The binder covers a mixed surface on its target, a response regulatory domain-containing protein from the Parcubacteria group. A largely nonpolar helical patch, flanked by lysines, lies beside loops that present acidic side chains, an exposed leucine and accessible backbone groups.

Target sequence: MKAFIIEDERMLLTALTAEFKKRGWEVVSAADGAEALALIRRRFQAHVVVLDLVLPKVDGFEVLRVLKGDPLLRKIPVVVLTNLSDETTIAAIVTAGGTDYMVKADYSLKETVGKIIEIAQRPKLNGEIKSQKPK

The starting design is a 79-residue minibinder that meets this surface with its first two helices.

Starting sequence: GEEERKERILDLGVETYKLLFRIARPIAESGVMSQREANAIAQRIFREIMREYGNNEEALKKVVEILAKILEAAEKANQ

Backbone model:
């Protein structure tokens, strides 16, 4: 199982990567939106994408649109992992084709990775957005 | 061991990050600034803390303790 993590904060990327690897997952990562798009254009294979919306260079919404606009790539679950939680942001996620989002600050590291793996392993839900809530 | 110490420091850094962004939320909800602005400030503070204290386990423990108290106060002010 492989996760593609797109996150510009190095400490968080390191922590997420370590937790996925503890659970037997492979990780590919990008630290900005331009790097993310470059990897997507190559032979890209992942079971889930973990995507921050606030990224340097290329905005995370543009990355989301690219992932959901391609007939082959849209089958890959995308979990938006961000600290933006206002109604305008949620509407923009839906407009870009997003179905799952989590607010970074609301979850422990283990909870975050556990829920992402859970999302990666469930049947696709047609067009519905799901907000993950902290316990 | 040195690996265990690095892991504890990483955990403290993640906790520092989470606390800063949780503090930013009531600031944004108050209307003083947008969520993007509050989060940008939180991110800058986080990076400065890690630049100064990122290899200092005891300093980071104190930072987490202080931020947790600030968060508690901020949540009470919004009740």
């Amino acid at each position: 199982m492989k996760a593609f993590i797109i996150e510009d904060e190095r400490m968080l990327l390191t922590a997420l990567t370590a937790e996925f690897k503890k659970r037997g997952w492979e990780v590919v990562s990008a630290a900005d939106g331009a790097e993310a798009l470059a990897l997507i254009r190559r032979r890209f294979q992942a079971h889930v994408v973990v995507l921050d919306l606030v990224l340097p260079k290329v905005d995370g919404f543009e990355v989301l649109r690219v992932l959901k606009g391609d007939p082959l790539l849209r089958k890959i679950p995308v979990v938006v992992l961000t600290n933006l939680s206002d109604e305008t942001t949620i509407a923009a996620i839906v407009t870009a084709g997003g179905t799952d989002y989590m607010v970074k600050a609301d979850y422990s590291l283990k909870e975050t990775v556990g829920k992402i793996i859970e999302i990666a392993q469930r049947p696709k839900l047609n067009g519905e957005i799901k907000s993950q809530k902290p316990k | 061991g040195e690996e265990e110490r690095k892991e504890r420091i990483l955990d403290l850094g993640v906790e520092t990050y989470k606390l800063l962004f949780r503090i930013a939320r009531p600031i944004a909800e108050s209307g003083v600034m947008s969520q993007r602005e509050a989060n940008a400030i939180a991110q800058r503070i986080f990076r400065e803390i890690m630049r100064e204290y990122g290899n200092n386990e005891e300093a980071l423990k104190k930072v987490v303790e202080i931020l947790a108290k600030i968060l508690e106060a901020a949540e009470k002010a919004n009740q």

All structures and binding outcomes described here are computational estimates, and none has been measured. Each variant is made from, and compared with, the best design so far, called the working design. Substitutions always refer to the binder, and target residues are identified as such.

For R22H, the model indicates greatly impaired binding. R22, in the first helix, rests against target A105, and the shorter histidine may be unable to reach it. The variant has no reliable bound structure in which to check this, and the starting design is retained.

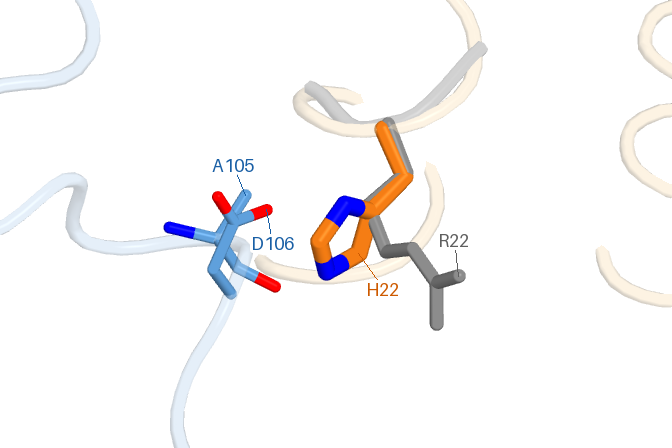
R22H is superimposed on the earlier pose near target A105 and D106, with the old side chain in gray, the new in orange and target residues in blue. In every panel, a dashed line is a polar contact in that particular model; some don't hold up in repeat predictions, and the text doesn't count them.

The binder with E7L+L10N+N39L+R47P is predicted to underperform the working design by a wide margin. Beforehand, E7 pairs with target K22, L10 lies against target M11, T14 and A15, N39 hydrogen-bonds to the backbone of target N83, and R47 pairs with target D8 and E9. Each substitution removes the charge, hydrophobicity or polar group behind one of these contacts. The variant cannot be placed with confidence and is discarded, with no single cause identifiable.

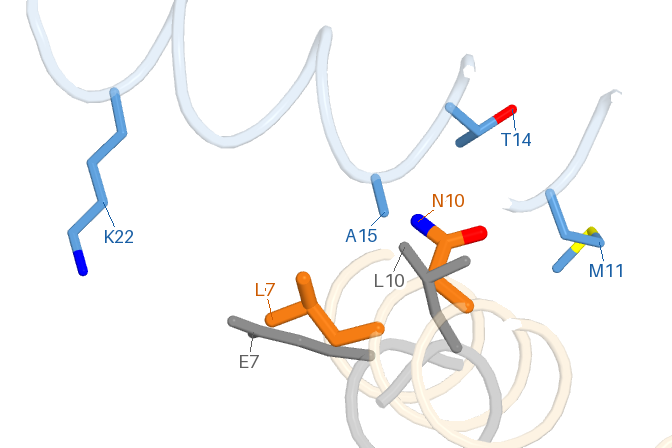
L10N and E7L are shown with target M11, T14, A15 and K22.

The computed effect of G13L+R36W on binding is strongly negative. G13 only grazes target M11, while R36 leans on target L84. Both replacements add hydrophobic bulk where there may be little room, although no dependable complex emerges to show a clash. Neither is kept.

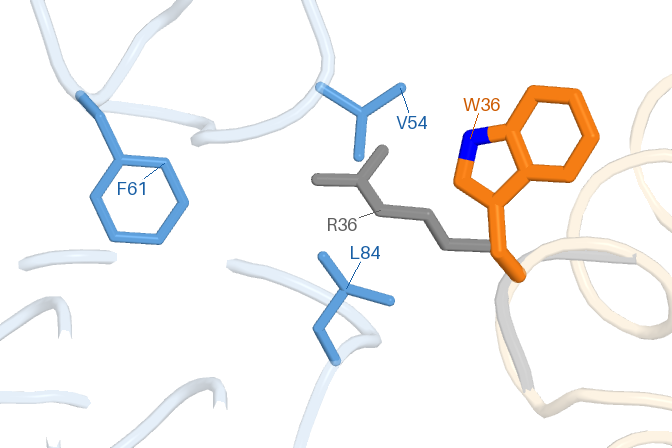
R36W is overlaid on the earlier pose beside target V54, F61 and L84.

The E7R+R25N form is expected to grip the target far less tightly, and is set aside. In the working design, E7 forms a salt bridge with target K22, and R25 forms another with target D106. The new contacts are uncertain, but reversing one charge and removing the other plausibly spoils both pairings.

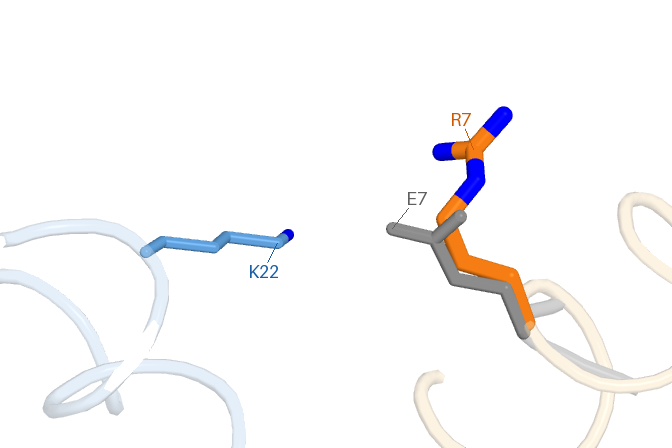
E7R is placed on the earlier pose next to target K22.

Modelling of L10V+F21E points to severely impaired binding, so the pair is dropped. Valine shortens the side chain lying on target M11, T14 and A15, and glutamate puts a charge where an aromatic ring covers target N83. Either could weaken packing, though the variant's placement is too uncertain to tell.

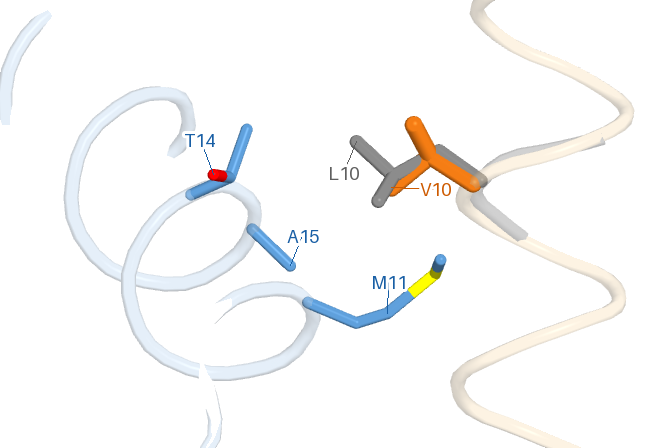
L10V is superimposed on the earlier pose with target M11, T14 and A15.

The binder carrying R25H+Q35K falls far short of the working design in the prediction, and is not retained. Histidine, being shorter and mostly neutral, is unlikely to preserve the salt bridge from R25 to target D106. Lysine may likewise fail to replace Q35, which touches target L84 and hydrogen-bonds to target S85, including its backbone. No trustworthy pose is available to confirm either loss.

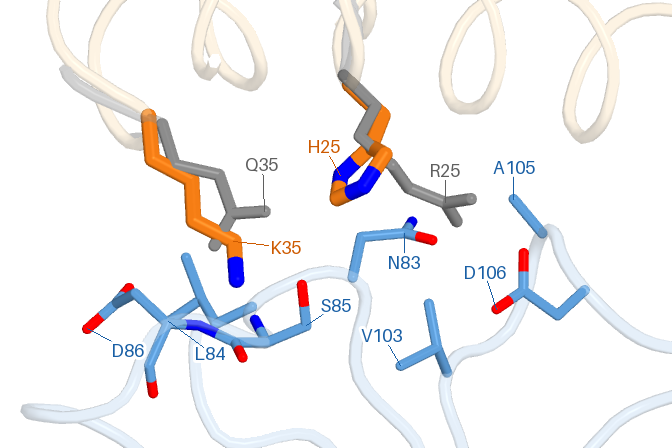
Q35K and R25H are overlaid on the earlier pose near target L84, S85, A105 and D106.

The predicted effect of Y17H+Q43R on binding is positive. Y17 contacts target E9, L12 and K104 and hydrogen-bonds to target N83 and K104, whereas H17 keeps only the contact with target L12. In the second helix, Q43 scarcely reaches target E9, but R43 forms salt bridges with target D8 and E9. The added charge pairing may outweigh the lost tyrosine contacts, although neither substitution is tested alone. Both enter the working design.

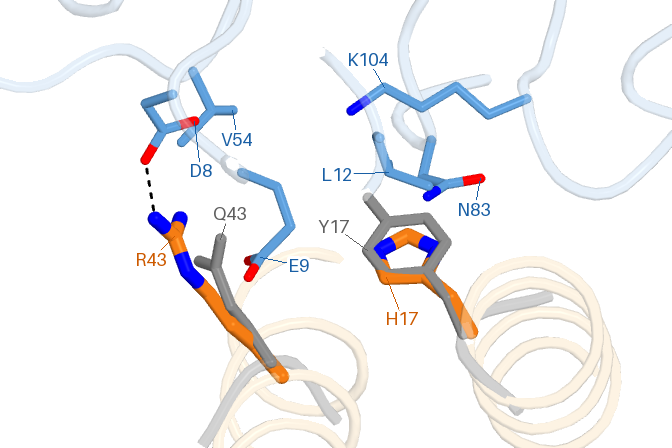
Y17H and Q43R are shown with target D8, E9, L12, N83 and K104.

The Q35L form is modelled as gripping the target more tightly. Glutamine's hydrogen bonds to target S85 give way to leucine packing against target L84 and S85. Exposed hydrogen bonds compete with water and often contribute little, so covering the target's leucine with a compact nonpolar group may be the better exchange. L35 is carried forward.

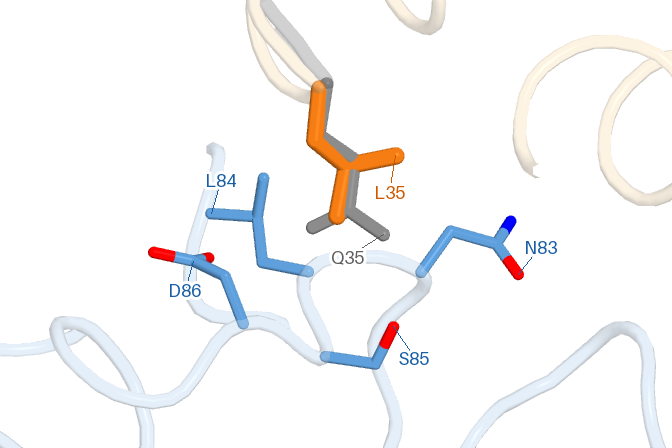
Q35L is shown beside target N83, L84, S85 and D86.

For G13F+R25N+L35W+R36M, the model reports much poorer binding and no well-defined complex. Large rings replace G13, near target M11, and L35, against target L84 and S85. The variant also gives up the charge paired with target D106 and alters the side chain at position 36, another neighbour of target L84. Crowding and lost charge pairing are both possible causes, and the working design stands.

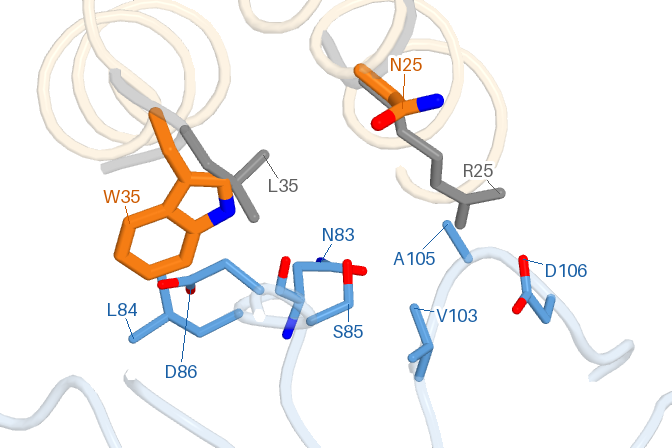
L35W and R25N are placed on the earlier pose near target L84, S85, A105 and D106.

The binder with L10Y+M50V is computed to bind much less well than the working design, and is rejected. L10 sits on the target's helical patch, and M50 reaches target M11 from the second helix. Tyrosine may be too large for the first site and valine too short for the second, but the bound arrangement is unresolved.

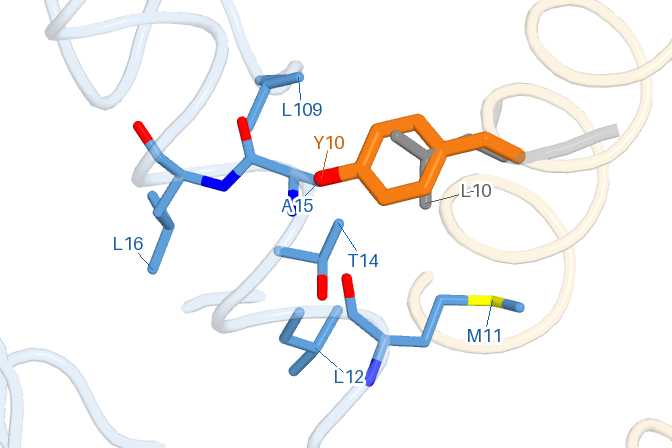
L10Y is superimposed on the earlier pose among target M11, L12, T14, A15, L16 and L109.

G1S+D11E+K18N+P26V has a positive effect on modelled binding. D11 has no stable partner, whereas the longer E11 reaches target K110 in a salt bridge. N18 keeps the lysine's contact with target A105 and adds a hydrogen bond to the backbone of target Y107. Positions 1 and 26 make no lasting target contact before or after.

Elsewhere, V14 settles against target M11 and L109, H17 gains a hydrogen bond to target N83, and M50 loses contact with target M11. The new polar interactions are a plausible source of the gain, but credit cannot be divided. All four substitutions are adopted.

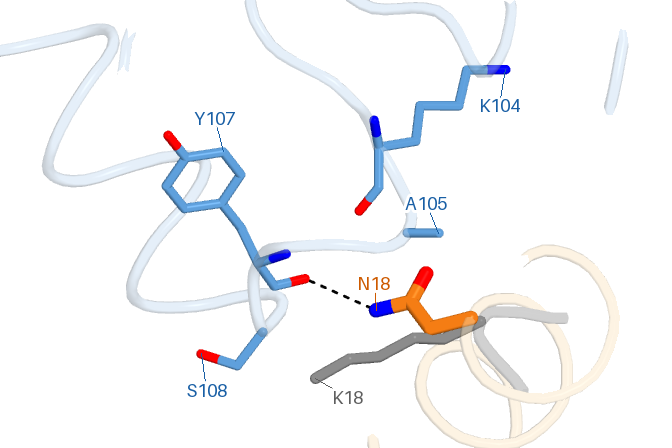
K18N is shown with target K104, A105, Y107 and S108.

The V32A+R44P form is predicted to hold the target more tightly, and becomes the working design. Neither position 32, in a loop, nor position 44, in the second helix, touches the target consistently in either form, so the contacts do not explain the result. Proline usually destabilizes helices, which makes this a poor case from which to generalize.

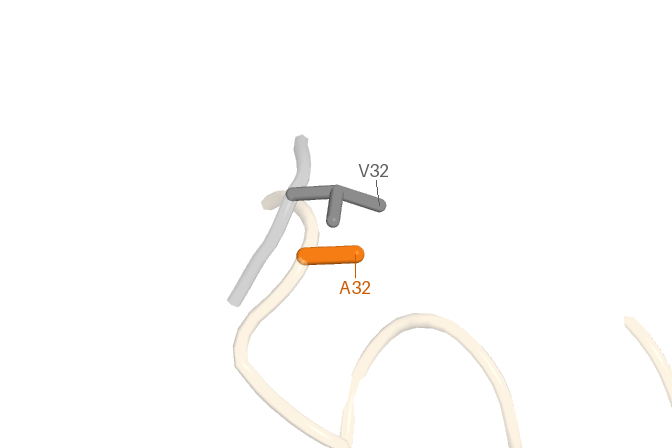
V32A is shown with no target residue near enough to be drawn.

Model output for L10A+V14A indicates greatly impaired binding. A10 touches target T14 and A15, where L10 by now touches only the latter. A14, however, loses valine's packing against target M11 and L109 and merely brushes target L12 and A15.

The surrounding interface also shifts. I9 meets target M11, H17 loses target N83 and K104, and E11 trades target K110 for target K22 while approaching the like charge of target E19. The larger nonpolar side chains may therefore help to position the first helix, and both are retained.

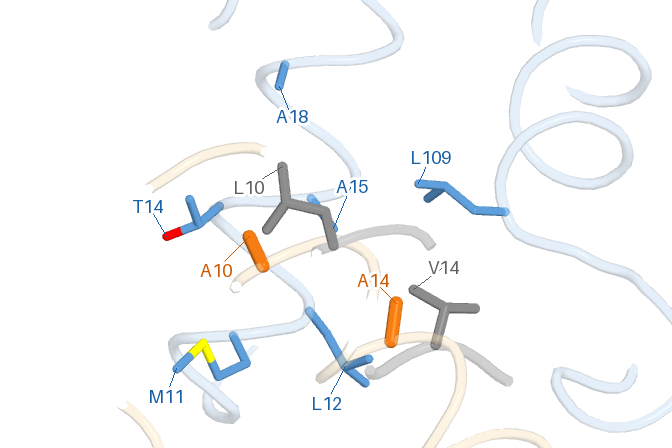
L10A and V14A are shown with target M11, L12, T14, A15, A18 and L109.

The binder with R47Y is expected to underperform the working design. R47 forms salt bridges with target D8 and E9 and also lies against the latter, whereas tyrosine finds no persistent contact. This acidic loop appears to favor a flexible, positive side chain, so R47 stays.

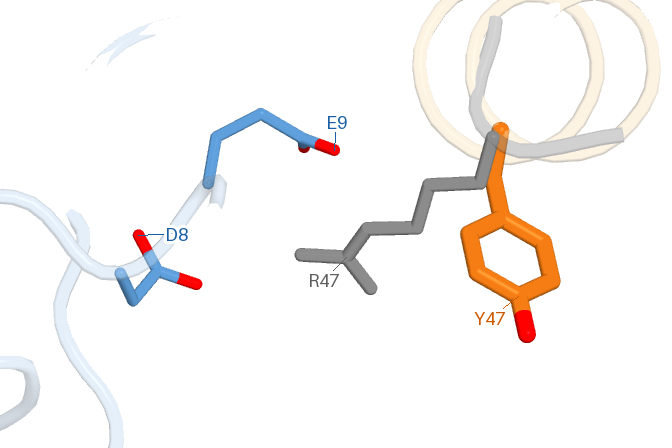
R47Y is shown beside target D8 and E9.

The calculated effect of E7Q+E11A on binding is negative. The salt bridges from E7 to target K22 and from E11 to target K110 disappear, neither replacement engages the target steadily, and L35 loses contact with target L84. Removing the like-charge approach of E7 to target E19 apparently does not compensate. Both glutamates remain in the working design.

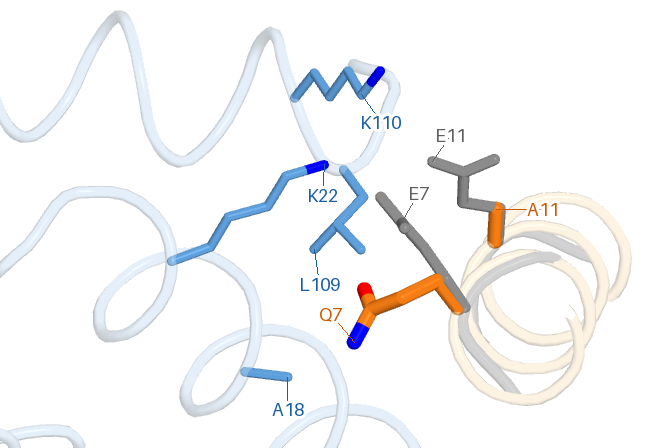
E7Q and E11A are shown with target A18, K22, L109 and K110.

The N18D form is predicted to grip the target much less tightly. Aspartate still touches target A105 but loses the hydrogen bond to the backbone of target Y107. Because the two side chains are nearly the same size, the likely cause is the exchange of a hydrogen-bond donor for a negative group that cannot donate. N18 is kept.

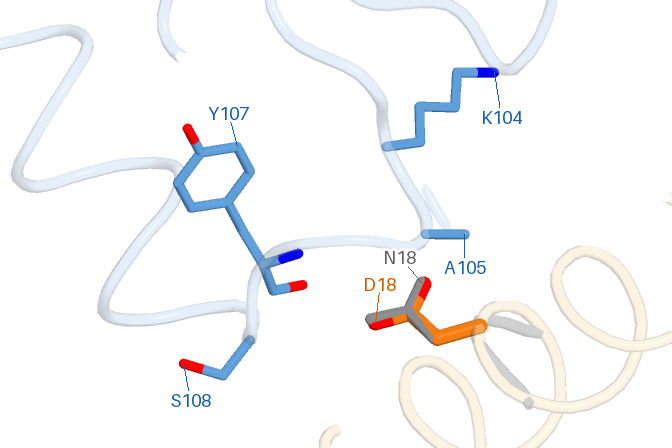
N18D is shown with target K104, A105, Y107 and S108.

The best design overall carries G1S+D11E+Y17H+K18N+P26V+V32A+Q35L+Q43R+R44P. It is predicted to bind far better than the starting design, and its interface is modelled with confidence.

Final sequence: SEEERKERILELGVETHNLLFRIARVIAESGAMSLREANAIARPIFREIMREYGNNEEALKKVVEILAKILEAAEKANQ

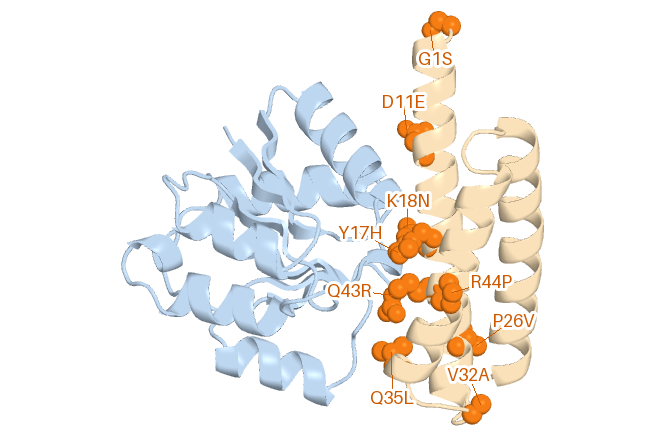
The final complex is shown with the target in pale blue, the binder in pale orange and side chains that differ from the start as orange spheres.

The predictions favor a binder that surrounds moderately sized nonpolar side chains with complementary charges. L10, V14, F46 and M50 together cover target M11, A15 and L109, with the M50 contact present again in the final model. Against target L84 and S85, leucine is preferred to glutamine at position 35. Acidic E7 and E11 meet target K22 and K110, while R25 meets target D106 and R47 meets target D8 and E9. The salt bridges first seen for R43 are not among the final contacts, so its role is less certain.

The favored design also engages the target's loops through hydrogen bonds, from N18 to the backbone of target Y107 and from H17 and N39 to target N83. F21, R22 and R36 add packing against target N83, A105 and L84, respectively. Single substitutions give the clearest support for N18, R22, L35 and R47, and argue against aspartate at 18, histidine at 22 and tyrosine at 47. Combined substitutions suggest, less directly, avoiding bulk at 13, shrinking 10 and 14 together, or removing the charges at 7, 11 and 25.